Substitutions in a nanobody against a DUF4139 protein

The target is a DUF4139 domain-containing protein from Sorangium cellulosum: MRVRRTVDEEQETAAITGSRKIRRRVKLSLSNLSRLAKRVLVTERIPVSEVAEVEVALGEAPGWTLDEKDGFLRGRVELPPRGVKTMAFTYELRAGASVVLPF

The starting nanobody, numbered sequentially rather than by an antibody scheme: QVQLQESGGGLVQAGGSLRLSCAASGRTFSIATMGWFRQAPGKEREFVAAVGRSSGTTYNADSVKGRFTISRDNAKNTVSLQMNSLKPEDTAVYYCAASRYLVKEAKYYAYWGQGTQVTVSS

Predicted complex (target, then binder):
Amino acid sequence: MRVRRTVDEEQETAAITGSRKIRRRVKLSLSNLSRLAKRVLVTERIPVSEVAEVEVALGEAPGWTLDEKDGFLRGRVELPPRGVKTMAFTYELRAGASVVLPF
Amino acid sequence: QVQLQESGGGLVQAGGSLRLSCAASGRTFSIATMGWFRQAPGKEREFVAAVGRSSGTTYNADSVKGRFTISRDNAKNTVSLQMNSLKPEDTAVYYCAASRYLVKEAKYYAYWGQGTQVTVSS
Repeated sequence: MRVRRTVDEEQETAAITGSRKIRRRVKLSLSNLSRLAKRVLVTERIPVSEVAEVEVALGEAPGWTLDEKDGFLRGRVELPPRGVKTMAFTYELRAGASVVLPF
Repeated sequence: QVQLQESGGGLVQAGGSLRLSCAASGRTFSIATMGWFRQAPGKEREFVAAVGRSSGTTYNADSVKGRFTISRDNAKNTVSLQMNSLKPEDTAVYYCAASRYLVKEAKYYAYWGQGTQVTVSS
């Protein structure tokens, strides 16, 4: 099985406050290279913020389920023999001007 | 851990107003998204409004847009829901809830209050 993962990122900074919004779209392309159908559980993660100044919003995530406690996103997909499927989700980080983001 | 207690429910005539309040206790109010949900008899719990931890972002369900306003007071650890232009369709038990994420889906809220009844008579 082959997996290609890409992350597209857009950032906005508010002109007056300096507050930042970082939007990320994560795309996975899953290729089943075998002649057998496969059921795959895919696990991804979004950040968990423990500070008031950094906020995480889950955007569109069709086929994904978030575990709110730890930020894991899980999705199930069936791949037909020699099939390719794509999965995607978005999330957004919001931070004040003075905050250094560790990720 | 957050403990949540709603207040301010009651009986009101259509076109009237109510203000719901939710007192939060526990260590993590400042990092929680606070939300209001409601459940009418025979229906599933539905999203009403949410406010992010920084007080800058609010969401409202389409059915209450322009009529309901969510706000939070971090100094008092309270979140409020101002409900104007009430309709009989707004009759429900209203629940305060908290999540680590800015989300609209009830399954992503880990902490819930007991609920307060709002009844709107025609």

All structures and effects on binding here are computed predictions, not measurements.

Does changing binder tyrosine 59 to leucine make a weaker or stronger partner? Weaker, the prediction suggests, so the starting design remains the current lead. In CDR2, Tyr59 only grazes target Ala57 and Arg94, and leucine makes no lasting contact. Such faint contacts hardly explain the loss.

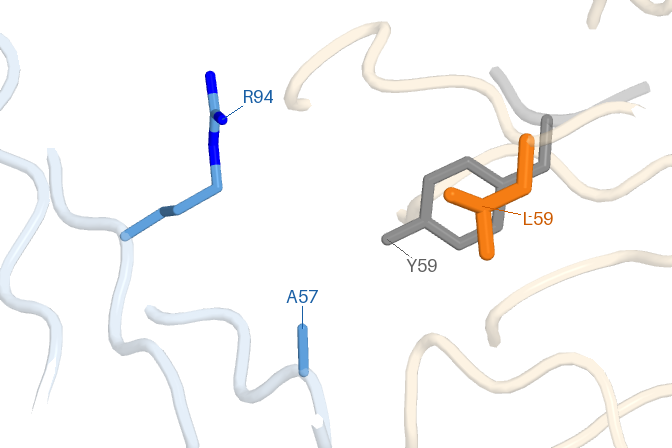
Tyrosine 59 to leucine near target Ala57 and Arg94, with the old side chain gray, the new one orange and target residues blue. Throughout, dashed lines are the polar contacts of just the one model drawn; the text goes by what most predictions agree on, which may be fewer bonds.

Is binding better, worse or the same with leucine 102 to proline? Far worse, as modelled, and the substitution is dropped. This CDR3 leucine rests against target Glu55 and Ala57 and forms a backbone hydrogen bond with the strand residue Val56. Proline lacks a backbone NH and fits strands poorly, which may be why no reliable complex emerges.

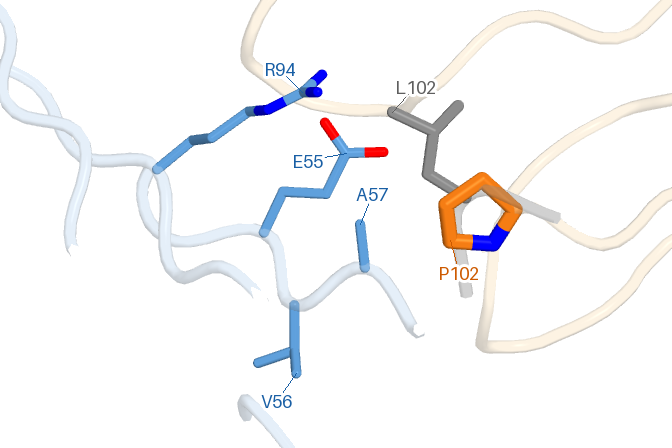
Leucine 102 to proline beside target Glu55, Val56, Ala57 and Arg94.

What happens to binding with tyrosine 108 to asparagine? It is predicted to rise, making this the current lead. Tyr108, in CDR3, lies against target Leu58 and Leu66 and hydrogen-bonds to the Leu66 backbone; asparagine keeps only the Leu66 packing. However, binder Leu102 gains a backbone hydrogen bond with target Leu58, and binder Ala110 meets target Glu68. The smaller side chain perhaps lets the loop settle along the strand.

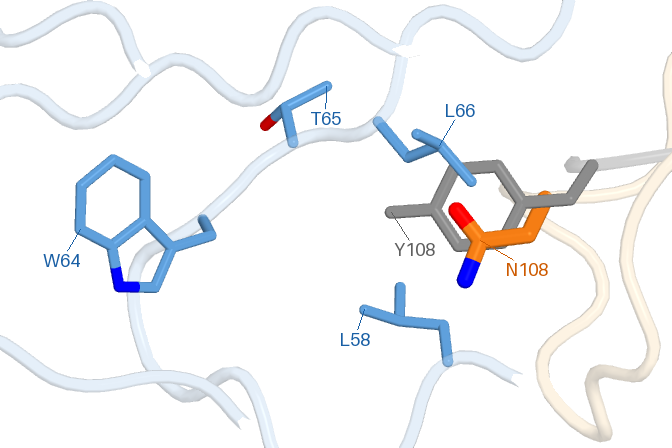
Tyrosine 108 to asparagine with target Leu58, Trp64, Thr65 and Leu66.

Does isoleucine 31 to leucine outperform the current lead? No, predicted binding is on par, and Ile31 stays. This CDR1 residue sits against the target loop at Glu50, Val51 and Ala52. Leucine, similarly sized and hydrophobic, keeps the latter pair, which apparently suffices.

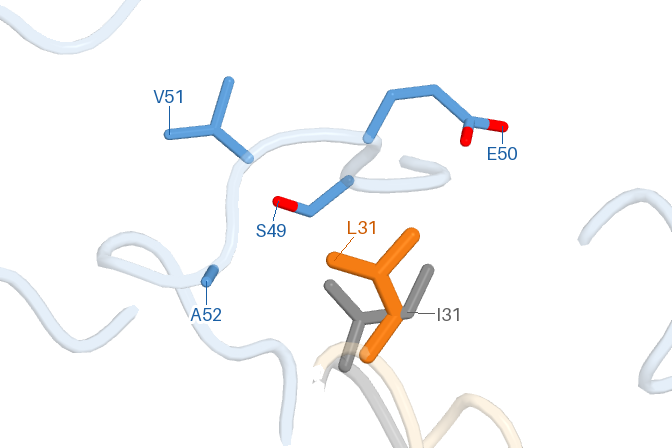
Isoleucine 31 to leucine at the target loop from Ser49 to Ala52.

Does combining arginine 53 to tryptophan, leucine 102 to arginine and lysine 107 to glutamate tighten the grip? Seemingly not; the modelled grip loosens drastically, and none is kept. Binder Arg53, in CDR2, hydrogen-bonds to target Ser49 and the backbones of Ser49, Val51 and Val54, a network tryptophan could hardly reproduce. Meanwhile binder position 102 turns from hydrophobic to charged, and glutamate cannot donate the hydrogen bond that CDR3's Lys107 gives the target Trp64 backbone. No dependable pose remains, and the blame cannot be divided.

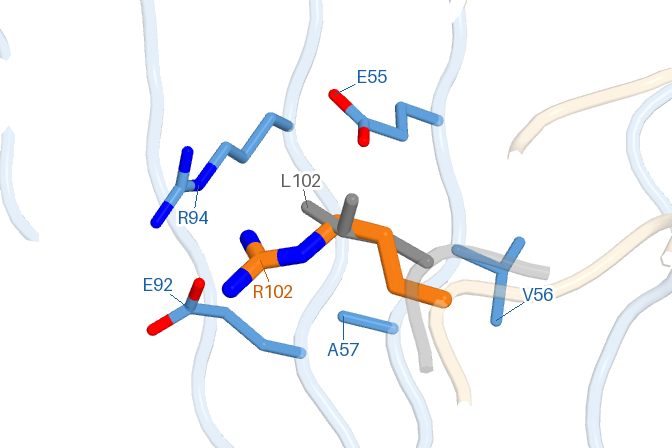
Leucine 102 to arginine with target Glu55, Val56, Ala57, Glu92 and Arg94.

Are tyrosine 59 to phenylalanine, serine 99 to threonine and alanine 110 to serine together affinity-enhancing, reducing or neutral? Neutral, by prediction, so the current lead stands. In CDR3, Ser99 brushes target Glu68 and Ala110 packs against it; both replacements hydrogen-bond to it. But binder Arg100 stops packing there, and Phe59 loses tyrosine's faint touch on target Arg94, which binder Leu102 now contacts. The changes may cancel, or the new bonds may merely replace bonds to water.

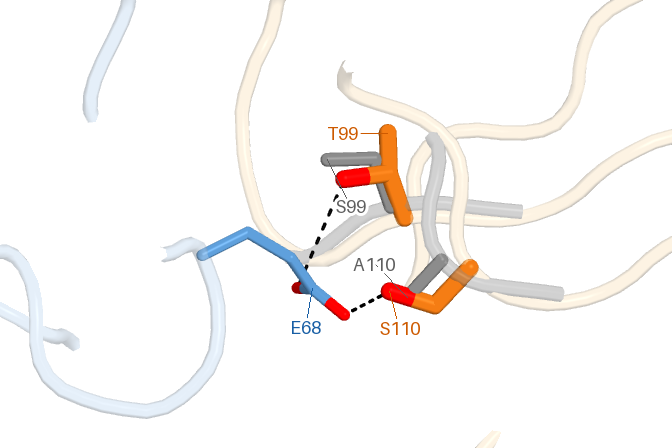
Alanine 110 to serine and serine 99 to threonine around target Glu68.

Does arginine 100 to histidine give a weaker or stronger partner? Much weaker in the model, so arginine stays. This CDR3 residue forms a salt bridge with target Glu50, packs against Glu68 and hydrogen-bonds to it through its own backbone. Histidine, shorter and mostly uncharged, probably cannot keep the bridge, and no convincing complex forms.

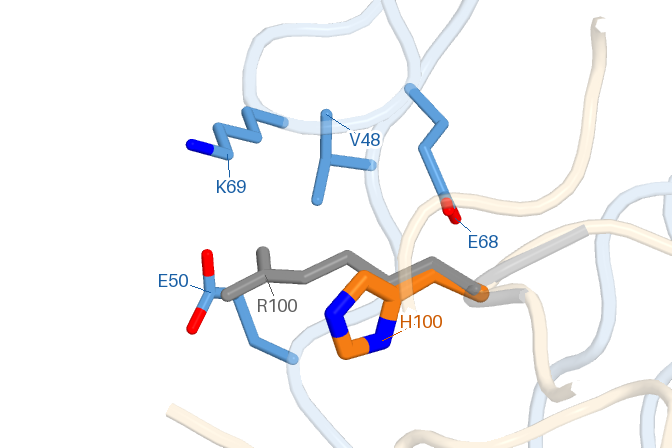
Arginine 100 to histidine with target Val48, Glu50, Glu68 and Lys69.

Is binding better, worse or the same with tyrosine 101 to aspartate? It is computed to be far worse, and the step is discarded. CDR3's Tyr101 nestles among target Ile46, Val56, Leu66 and Glu68 and hydrogen-bonds to the Pro47 backbone. Aspartate yields no trustworthy pose, plausibly because it puts a small, negative group in a largely hydrophobic pocket beside a glutamate.

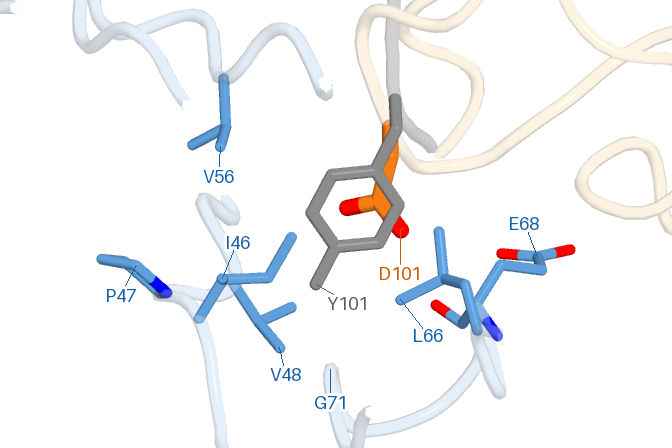
Tyrosine 101 to aspartate, overlaid on the earlier pose, among target Ile46, Pro47, Val56, Leu66 and Glu68.

What happens to binding with isoleucine 31 to phenylalanine? It likely falls, according to the model, and Ile31 remains. Of isoleucine's contacts with target Glu50, Val51 and Ala52, phenylalanine retains only Ala52. A rigid ring may fit this loop less snugly.

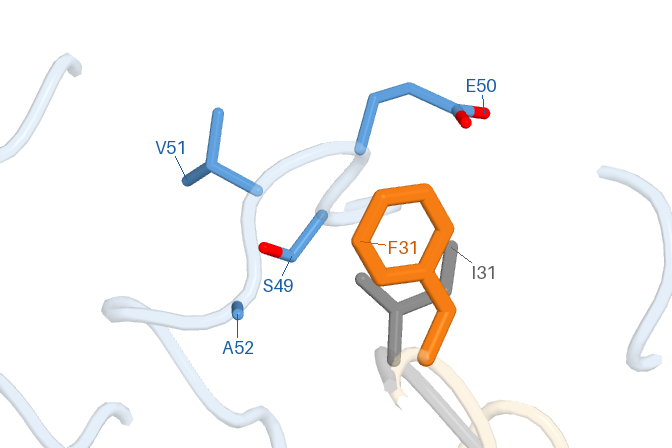
Isoleucine 31 to phenylalanine beside target Ser49, Glu50, Val51 and Ala52.

Do isoleucine 31 to leucine, tyrosine 101 to phenylalanine and alanine 110 to glycine together outperform the current lead? Yes, in the prediction, and all three are carried forward. Phe101 gives up the hydrogen bond to target Pro47 but keeps tyrosine's packing and extends it to Pro47, Val48 and Gly71. Leu31 preserves isoleucine's contacts, while Gly110 only skims target Glu68 and binder Arg100 stops packing there. A better pocket fit is plausible, but this step cannot credit any single substitution.

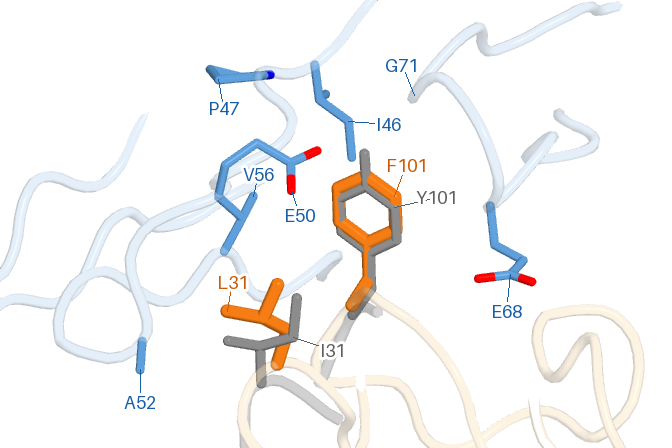
Tyrosine 101 to phenylalanine and isoleucine 31 to leucine with target Ile46, Pro47, Glu50, Ala52, Val56, Glu68 and Gly71.

Does arginine 100 to alanine hold the target more tightly? Seemingly not; the predicted hold is far looser, so Arg100 stays. Alanine can neither bridge to target Glu50 nor reach as arginine does to pack against Lys69, and no reliable pose results. As with histidine, length and positive charge appear to be missed.

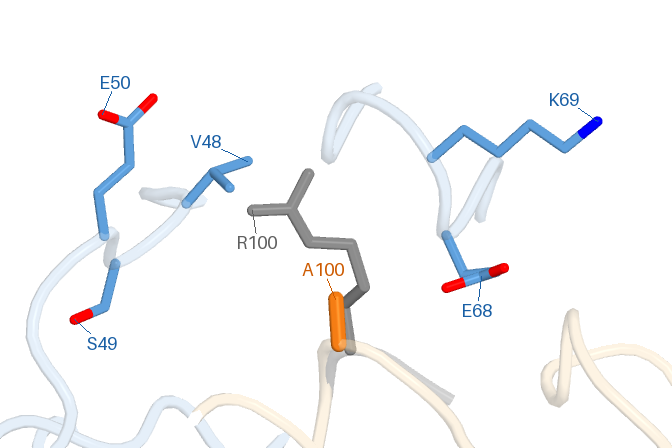
Arginine 100 to alanine with target Val48, Ser49, Glu50, Glu68 and Lys69.

Is arginine 53 to phenylalanine affinity-enhancing, reducing or neutral? Strongly reducing, as computed, and it is set aside. Arginine packs against target Ala52 and Glu55 while hydrogen-bonding to the backbone at Ser49, Val51 and Val54. Phenylalanine's ring cannot donate those bonds, which probably explains why this substitution alone leaves no credible complex.

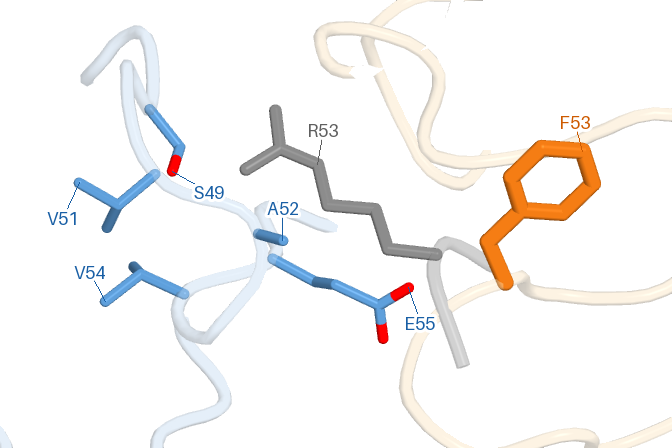
Arginine 53 to phenylalanine with target Ser49, Val51, Ala52, Val54 and Glu55.

Do arginine 53 to glutamate, phenylalanine 101 to tyrosine and asparagine 108 to arginine make a weaker or stronger partner? Far weaker, the model indicates, and the current lead is unchanged. Glutamate brings negative charge to an acidic target loop, tyrosine returns a hydroxyl to the pocket, and arginine puts a long, charged chain where Asn108 touches target Leu66. No dependable pose emerges. The previous step makes losing Arg53 the chief suspect, though nothing is isolated here.

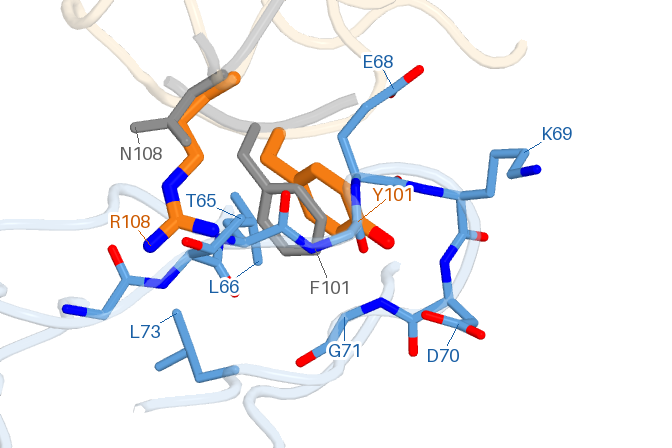
Phenylalanine 101 to tyrosine and asparagine 108 to arginine, overlaid on the earlier pose, with target Trp64 through Gly71 and Leu73.

Is binding better, worse or the same with alanine 32 to tyrosine? Better, by prediction, and this becomes the current lead. Neither side chain at this CDR1 position makes lasting contact with the target, yet binder Arg100 gains a hydrogen bond to the target Ser49 backbone. Tyrosine may act indirectly, supporting the binding loops.

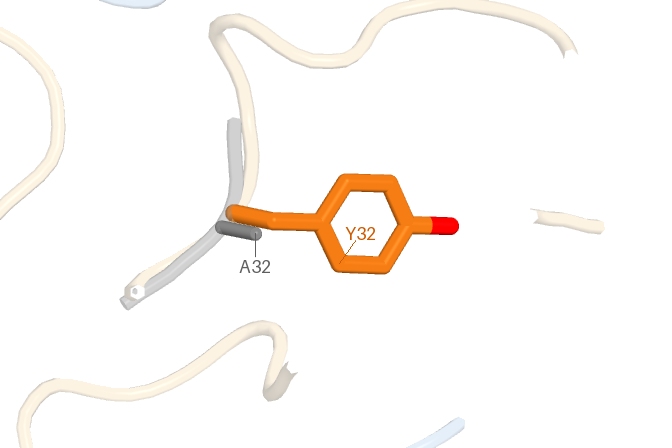
Alanine 32 to tyrosine, with no target residue near enough to draw.

What happens to binding with leucine 102 to isoleucine? It is expected to stay put, so leucine is retained. Isoleucine keeps the packing on target Glu55 and Ala57 and the backbone bonds with Val56 and Leu58, adding a contact with Arg94 to no evident benefit. Unlike proline, it preserves the backbone pairing, which is probably what counts.

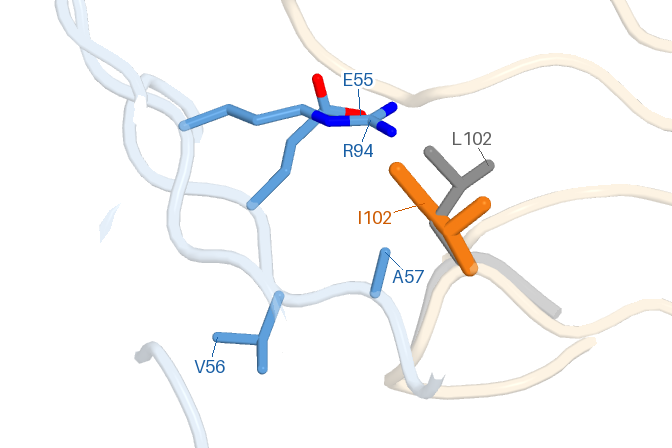
Leucine 102 to isoleucine beside target Glu55, Val56, Ala57 and Arg94.

Does leucine 31 to tyrosine outperform the current lead? No, it underperforms in the model, and Leu31 stays. Tyrosine touches target Val51 and Ala52 but loses Glu50. Leucine once lost that contact harmlessly, so the contacts alone do not explain this; given phenylalanine's result, aromatic bulk is the likelier problem.

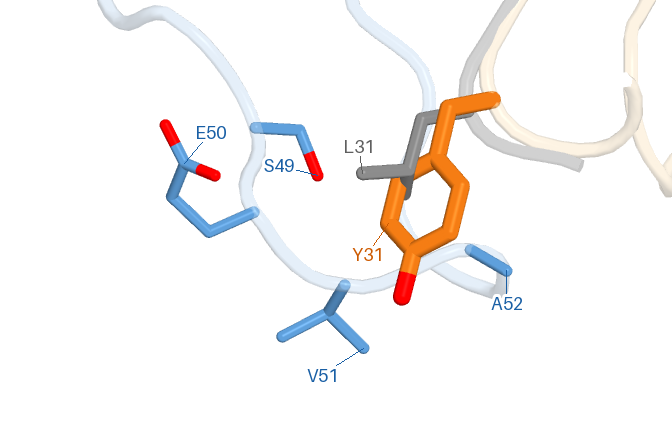
Leucine 31 to tyrosine at the target loop from Ser49 to Ala52.

The best design overall carries Leu31, Tyr32, Phe101, Asn108 and Gly110, and is predicted to bind far better than the start, with a confidently modelled interface: QVQLQESGGGLVQAGGSLRLSCAASGRTFSLYTMGWFRQAPGKEREFVAAVGRSSGTTYNADSVKGRFTISRDNAKNTVSLQMNSLKPEDTAVYYCAASRFLVKEAKNYGYWGQGTQVTVSS

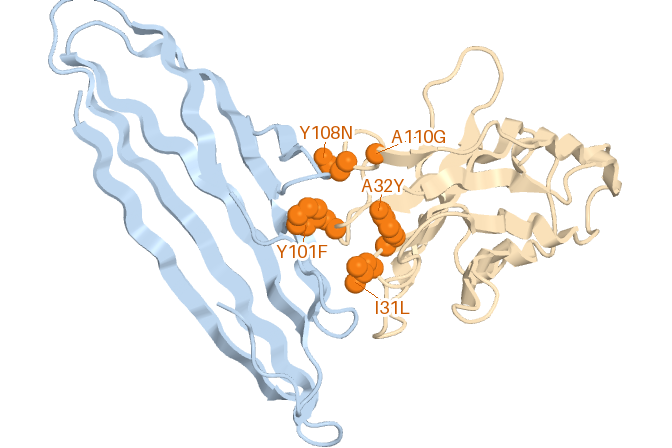
The final complex, with the target pale blue, the binder pale orange and side chains that differ from the start as orange spheres.

Against this target, the predictions favor a binder anchored by Arg53, hydrogen-bonding to the backbone of the target's Ser49 to Val54 stretch, and Arg100, pairing with target Glu50. They favor an aromatic ring at binder position 101, phenylalanine in the best design, for the pocket around target Ile46, Val56 and Leu66, and leucine or isoleucine at 102, with its backbone free to pair with target Val56 and Leu58. Around that core, they prefer leucine or isoleucine at binder position 31, tyrosine at 32, a ring at 59 and asparagine over tyrosine at 108. They argue against replacing either arginine, and against aspartate at 101, proline at 102 or an aromatic side chain at 31.